# Substitutions in a minibinder against a RelE/StbE toxin

The target is a bacterial type II toxin-antitoxin system mRNA interferase toxin of the RelE/StbE family.

Target sequence: MKTRVSIAKKAEKSLNKIPKHILIQFDLWVEIIETDGLKSMQKVKGYRDHALKGERKGQRSSSLSKSWRVIYQLNEVTNQLTVEVLEVNHHEYKK

Starting binder sequence: MDELDKRFYKAFKEEVKKNVVDFLLDNEVVFERYARLLFREYKKARREKGPDFTIADFFRDLFSQ

Predicted starting complex, target first:
């Protein structure tokens, strides 16, 4: 089963405004998912990948740096898992 | 990658290690991919800015945004 990453319009707008070194880390995050799969990305301790709760239930977060997060959700259609990037956020306030 | 590029890449990786966020060092495969992506960006910048553009210049520019 191949894993694809798609990027929602809101996230695309954010990616146009983020620091270049964070964009390169985002590209790396995408490459790992599409090449090695979602679970391989989730095993990288530094990404601190986890499910979100409350208003974001059904969404997940990965860290690109101390202050930059990727918010995504999973969609499975037919035999393809899609990782849909919803947001790329600054100001998680290192929390 | 030619022999000159291989020597530059070796030095470049040492500079990446000095500047990389700690969590990327947990996995050598992940580190190598990150370093290759950065090296590609470095080569693009060097073509634009000329042969006097150093690895140190690249990292200074990268993190000054």
């Amino acid at each position: 089963m191949k894993t694809r990453v798609s990027i929602a319009k809101k996230a695309e707008k954010s990616l146009n405004k983020i620091p270049k070194h964070i964009l390169i880390q985002f590209d790396l995050w995408v490459e790992i998912i599409e090449t090695d799969g979602l679970k391989s990305m989730q095993k990288v301790k530094g990404y601190r990948d986890h499910a979100l709760k409350g208003e974001r239930k059904g969404q997940r977060s990965s860290s690109l740096s101390k202050s930059w997060r990727v918010i995504y959700q999973l969609n499975e259609v037919t035999n393809q898992l899609t990782v849909e990037v919803l947001e790329v956020n600054h100001h998680e306030y290192k929390k | 990658m030619d022999e000159l590029d291989k020597r530059f890449y070796k030095a470049f990786k040492e500079e990446v290690k000095k500047n990389v966020v700690d969590f990327l060092l947990d996995n050598e495969v992940v580190f190598e991919r990150y370093a290759r992506l950065l090296f590609r960006e470095y080569k693009k910048a060097r073509r634009e800015k000329g042969p006097d553009f150093t690895i140190a210049d690249f990292f200074r520019d990268l993190f000054s945004q």

Every structure and every effect on binding described here is a computational prediction, not a measurement.

## K10→E + L24→N + L25→F

The first candidate changes K10 in the binder's first helix and L24 and L25 in the following loop. None has a steady contact with the target. The variant is a keeper, predicted to bind better, and becomes the working design.

E10 makes no steady contact either, but N24 grazes target V44, K45 and G46, and F25 brushes target Q25 and V44. Binder D26 now rests against target K45. The loop may be better seated, though no single substitution can take the credit.

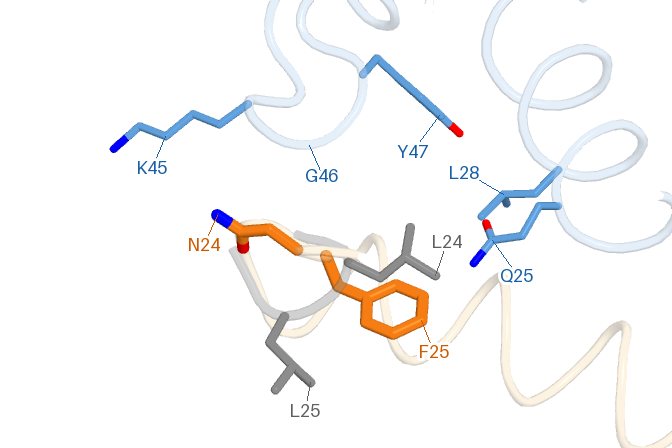
L24→N and L25→F near target Q25, K45 and G46, with old side chains in gray, new ones in orange and target residues in blue. These views use one predicted model apiece and draw its polar contacts as dashes; only those that persist from model to model count as bonds in the text.

## F25→L + L37→W + L62→R

Binder F25 lightly touches target Q25 and V44, L37 in helix 2 lies against target L28, and L62 in helix 3 meets target K20 and H21. Once these substitutions are in the sequence, predicted affinity is much lower.

The binder can no longer be placed reliably. Tryptophan may crowd the interface, or arginine may be repelled by target K20, but their effects cannot be separated.

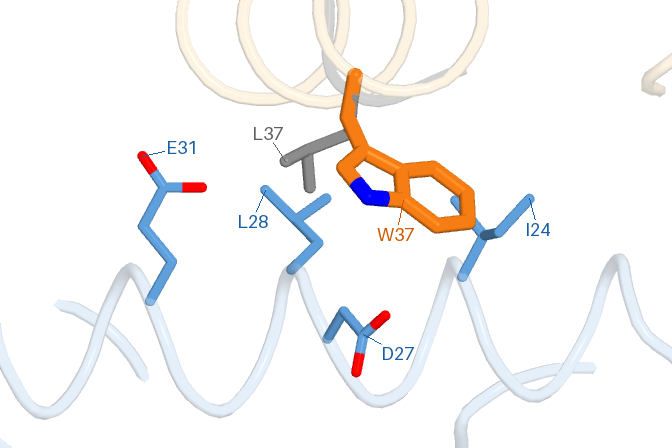
L37→W laid onto the working design's pose, beside target I24, D27, L28 and E31.

## V20→L + R33→K + Q65→H

Binder loop residue V20 skims target Q25, the terminal Q65 skims target P19 and K20, and R33 in helix 2 forms a salt bridge with target D36. The predicted effect of changing all three is that binding gets far weaker.

No dependable bound arrangement emerges, so the cause stays open. Even fairly conservative substitutions can be costly as a group.

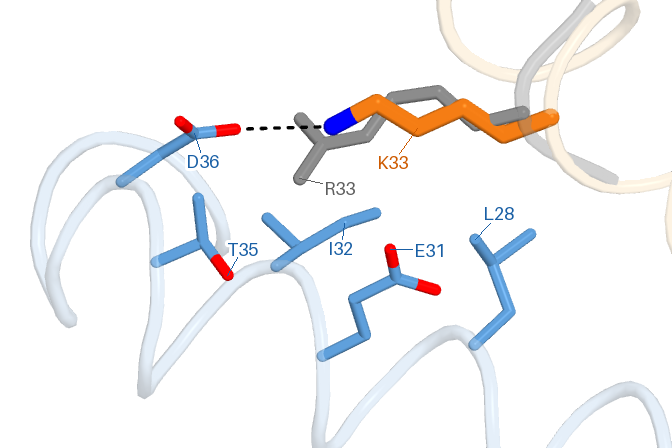
R33→K near target E31, I32 and D36.

## N24→L + E41→Q + D52→N

Binder N24 grazes the target loop from V44 to G46, while E41 in helix 2 pairs with target K20 and leans on I24. D52, in a binder loop, has no steady partner. Checked computationally, the combination looks like a downgrade.

Its position on the target is uncertain. Neutral glutamine cannot keep the salt bridge to K20, which is one plausible cost, and restoring leucine at position 24 could be another.

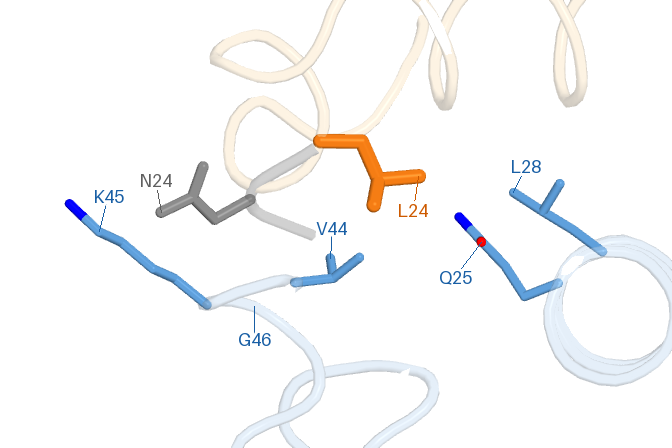
N24→L near target V44, K45 and G46.

## F23→Q

F23, in the binder loop before helix 2, nestles against target Q25, G46, Y47 and L64. The glutamine variant is one to drop, as it is predicted to bind worse.

It finds no well-defined placement. Because this substitution comes alone, it suggests that the broad, nonpolar ring anchors the loop in a way that a flexible amide cannot.

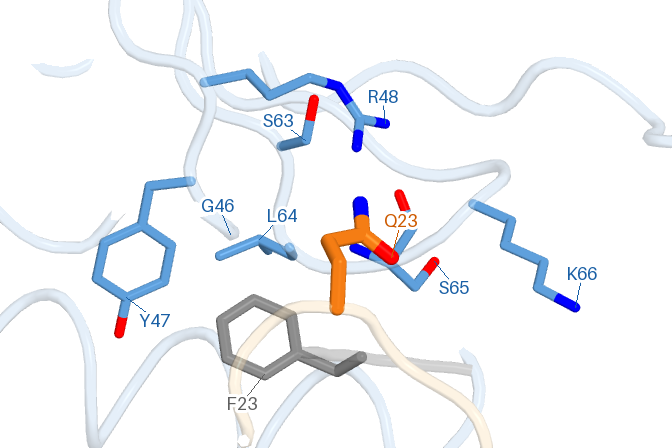
F23→Q beside target G46, Y47 and L64.

## R33→K

This candidate changes only binder R33, the salt-bridge partner of target D36, and keeps its positive charge. With lysine in the sequence, affinity is expected to be lower.

K33 still pairs with D36 and also touches target L28. Binder V30 and Q65 gain contacts with target I32 and P19, respectively, while binder E41 loses target I24. These shifts do not clearly explain the decline, although arginine's wider charged group may offer better hydrogen-bond geometry.

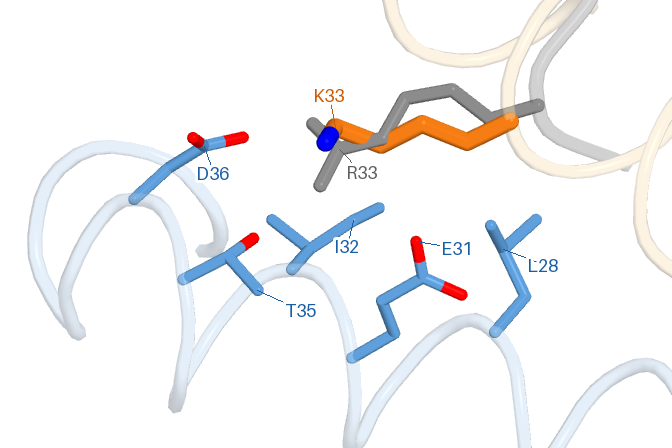
R33→K with target L28, E31 and D36.

## D26→Q

Binder loop residue D26 sits against target V44 and K45. The expected effect of putting glutamine here is weaker binding.

The variant's contacts cannot be read with confidence. A short, negative side chain may suit this spot beside a target lysine better than a longer, neutral one.

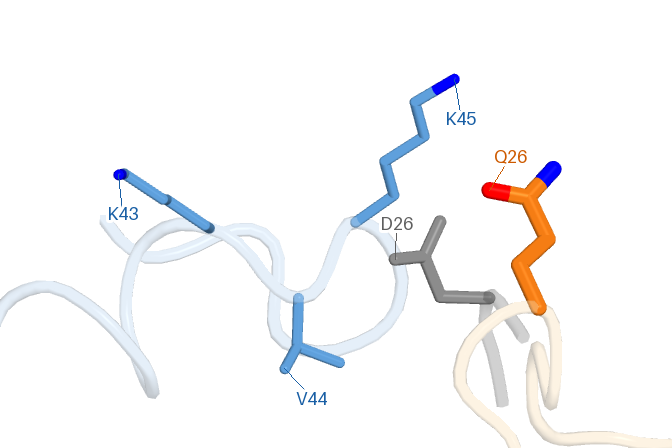
D26→Q beside target K43, V44 and K45.

## F23→K

Lysine replaces the binder ring that lies against target Q25, G46, Y47 and L64. In the prediction, this looks like a large downgrade.

No reliable pose results. Lysine has a long hydrocarbon stem, but it lacks a flat face, and its charge is probably costly to tuck against the target's tyrosine and leucine.

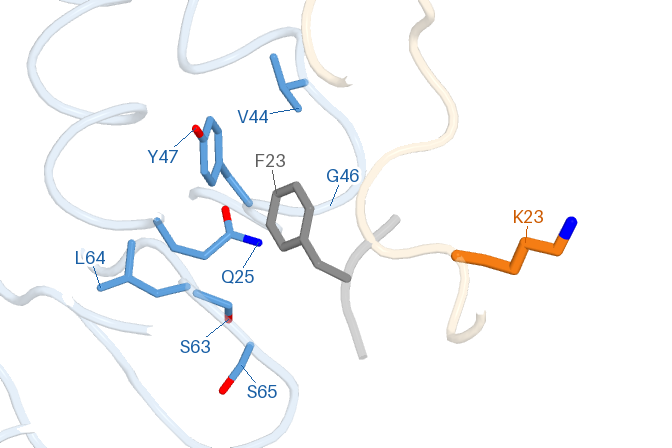
F23→K laid onto the working design's pose, among target Q25, G46, Y47 and L64.

## D61→E

D61, in the binder's third helix, has no steady target contact, and glutamate lengthens it by one carbon. The variant is predicted to bind better and is kept as the working design.

E61 has no steady contact either, so its contacts do not explain the gain. Glutamate generally favors helices more than aspartate does, and it might steady neighboring binder residues L62 and F63.

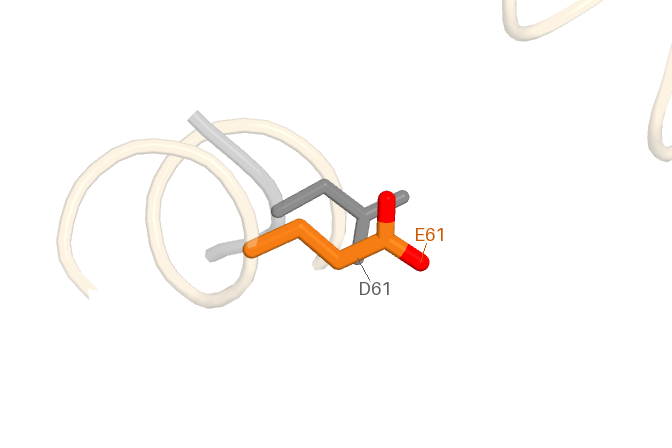
D61→E, with no target residue close enough to be drawn.

## Q65→M

The binder's last residue, Q65, makes glancing contact with target I18, P19 and K20. Once methionine takes its place, computed affinity is lower.

M65 finds no steady partner. Elsewhere, binder D22 loses its backbone hydrogen bond with target K66, binder R33 its salt bridge with target E31, and binder Y34 its hydrogen bond to the backbone of target H21. A terminal change can apparently shift the fit across the interface.

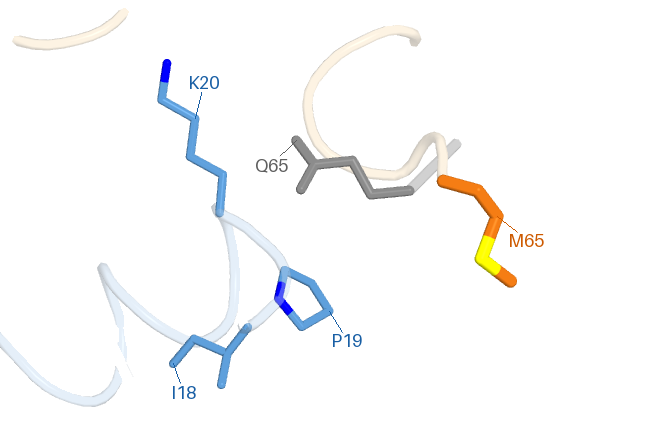
Q65→M near target I18, P19 and K20.

## V30→Y

V30, in the binder's second helix, rests on target V44. The modelled effect of tyrosine here is that binding gets much weaker.

Y30 keeps V44, reaches target I32 and hydrogen-bonds to target D36. However, binder D22 loses its backbone bond with target K66, binder F23 leaves target G46, and binder R33 parts from target E31. The large ring seems to gain local contacts by pushing the rest of the binder out of place.

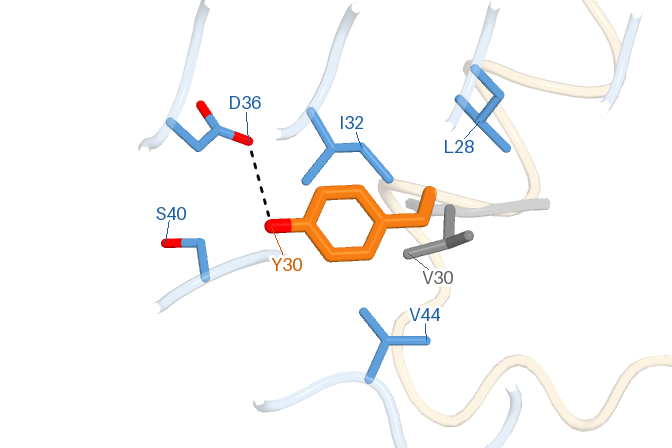
V30→Y among target L28, I32, D36 and V44.

## F23→S

This candidate puts a small, polar serine where binder F23 meets target Q25, G46, Y47 and L64. The variant is dropped, with far worse predicted binding.

The binder has no convincing placement. Serine probably leaves most of the ring's space empty, consistent with a need for nonpolar bulk here.

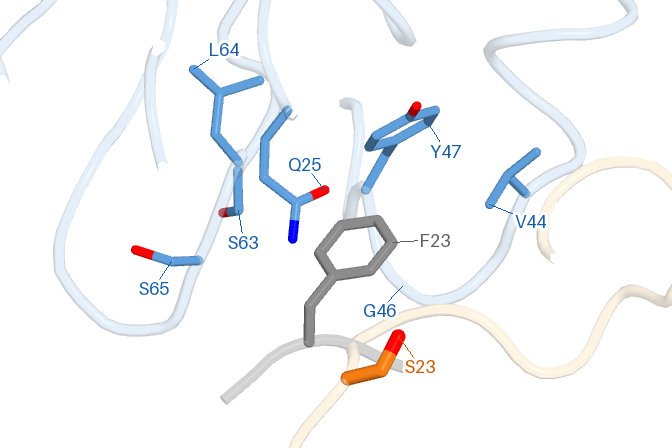
F23→S beside target Q25, G46, Y47 and L64.

## E41→W

Binder E41 lies against target K20 and I24 and forms a salt bridge with the lysine. With tryptophan in its place, affinity is predicted to be much lower.

The bound geometry becomes uncertain. Tryptophan adds bulk and, like the glutamine in an earlier combination, removes the negative charge. Both results fit a preference for an acid opposite target K20.

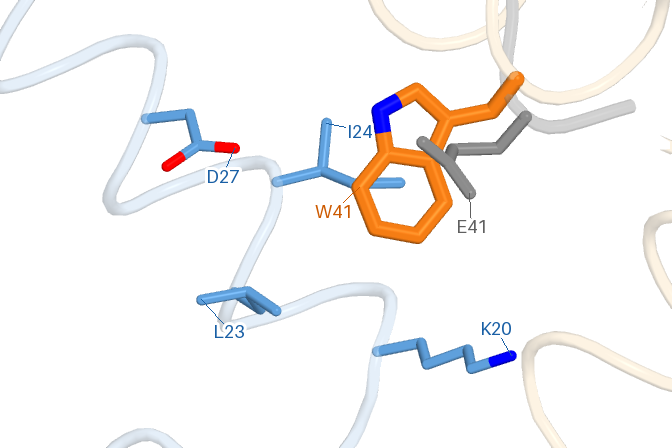
E41→W near target K20, I24 and D27.

## V30→L

Leucine adds one carbon to binder V30, which touches target V44. The predicted effect is stronger binding, and this candidate becomes the working design.

L30 settles against target L28 instead. Binder D22 gains a hydrogen bond to target H21, and binder D26 gains hydrogen bonds to the backbone of target K45 and G46. Unlike tyrosine, leucine appears to fill the space while letting the binder loop sit closely.

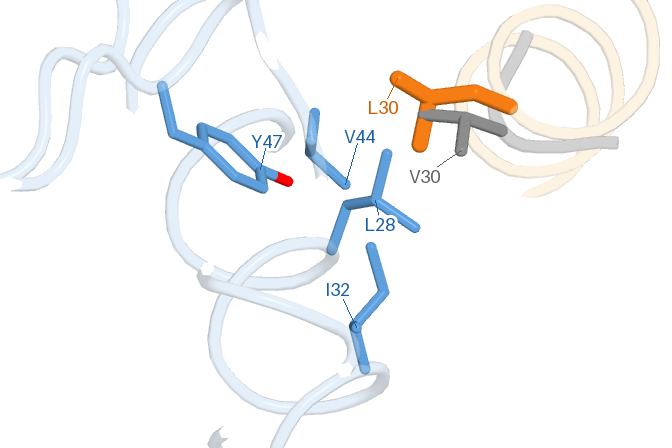
V30→L among target L28, I32, V44 and Y47.

## D52→N

This substitution removes the charge from binder D52, a loop residue without a steady target contact. Checked computationally, it looks like a wash, and the working design keeps aspartate.

N52 likewise has no steady partner. This hints that the earlier loss with N24→L + E41→Q + D52→N came from one or both of the other substitutions, although the working design has since changed.

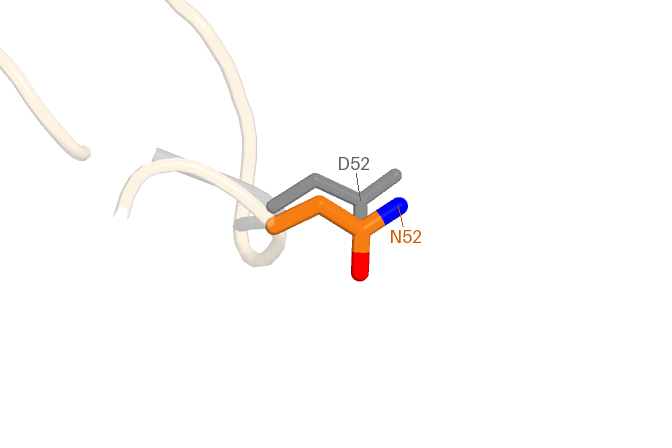
D52→N, with no target residue near enough to appear.

## F23→Q with L30 and E61 in place

Glutamine is tried again in the updated binder, where F23 still contacts target Q25, G46, Y47 and L64. The variant is predicted to bind far worse and is set aside.

Q23 hydrogen-bonds to target Q25, but the ring's packing is gone. Binder D22 also loses its bond to target H21, and binder R33 its bridge to target E31. A new polar contact seems a poor trade for a fitted nonpolar surface.

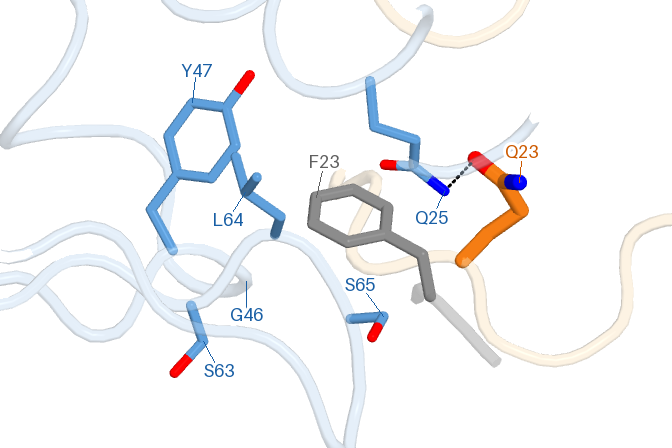
F23→Q with target Q25, G46, Y47 and L64.

## R33→D

Binder R33 now forms salt bridges with target E31 and D36, and aspartate reverses its charge. Once this substitution is in the sequence, modelled affinity is far lower.

D33 touches target L28 but makes neither bridge, and binder D22 loses its hydrogen bond to target H21. Repulsion from the target's acids probably adds to the cost. Since lysine also fell short, both charge and shape seem to matter.

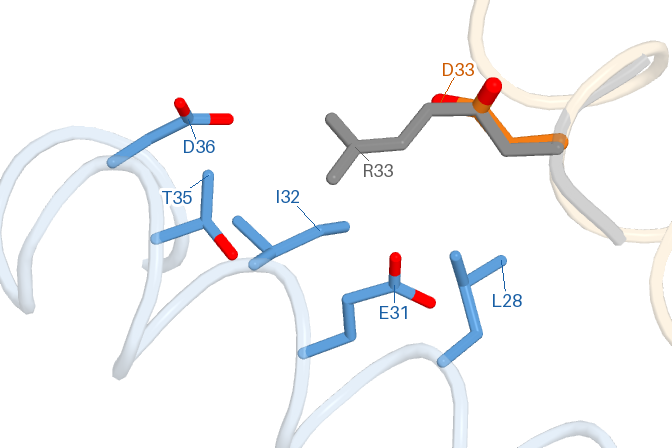
R33→D near target L28, E31 and D36.

## D22→N + F23→L + L30→H

Binder loop residue D22 hydrogen-bonds to target H21, rests on S65 and pairs backbone to backbone with K66. Binder F23 covers target Q25, G46, Y47 and L64, and binder L30 meets target L28. The expected effect of replacing all three is much weaker binding.

N22 has no steady contact, L23 retains only target Q25, and H30 shifts to target I32 and hydrogen-bonds to D36. Binder D26 loses its hold on target V44 and K45. New contacts from binder R33 to target E31 and T35, and from the binder's L62 backbone to target H21, do not compensate. The loop appears to loosen, but the blame cannot be assigned to one substitution.

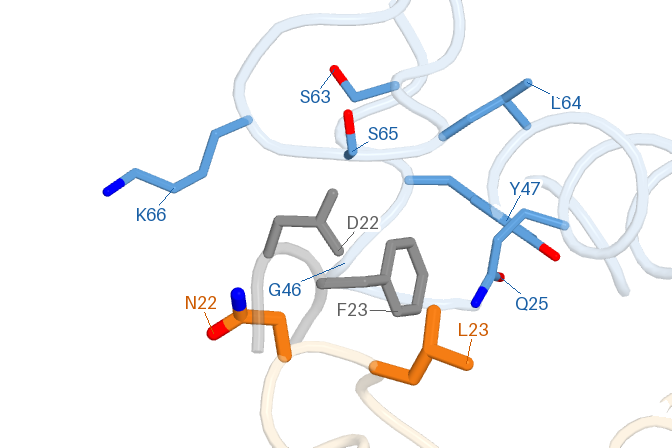
F23→L and D22→N near target Q25, Y47, L64, S65 and K66.

## The final design and the target's preferences

The best design overall carries K10→E + L24→N + L25→F + V30→L + D61→E. It is predicted to bind far better than the starting binder, and its interface is modelled with confidence.

Final sequence: MDELDKRFYEAFKEEVKKNVVDFNFDNEVLFERYARLLFREYKKARREKGPDFTIADFFRELFSQ

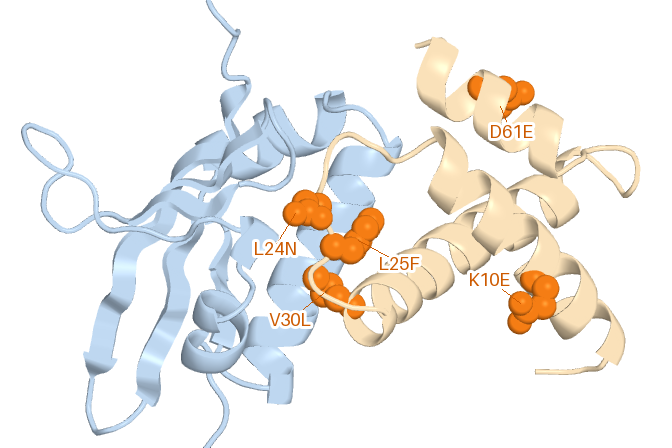
The whole final complex, with the target in pale blue, the binder in pale orange and side chains that differ from the start as orange spheres.

The predictions favor a binder loop anchored by phenylalanine at position 23, against target Q25, G46, Y47 and L64. Short acidic residues flank it, with D22 bonding to target H21 and K66, and D26 to the backbone of target K45 and G46.

Along binder helix 2, they favor a medium-sized nonpolar leucine at 30 against target L28, arginine at 33 opposite target E31 and D36, and glutamate at 41 opposite target K20. Binder Y34, L37 and L38 cover the nonpolar patch around target I24 and L28, while binder L62 and F63 meet target H21, though none of these was varied alone. Glutamate is preferred to aspartate at binder position 61 despite having no steady contact.

The predictions argue against polar or charged replacements at binder position 23, bulky rings at 30 or 41, and lysine or an acid at 33. Above all, they disfavor substitutions that gain a local contact while disturbing the loop's fit or the salt bridges.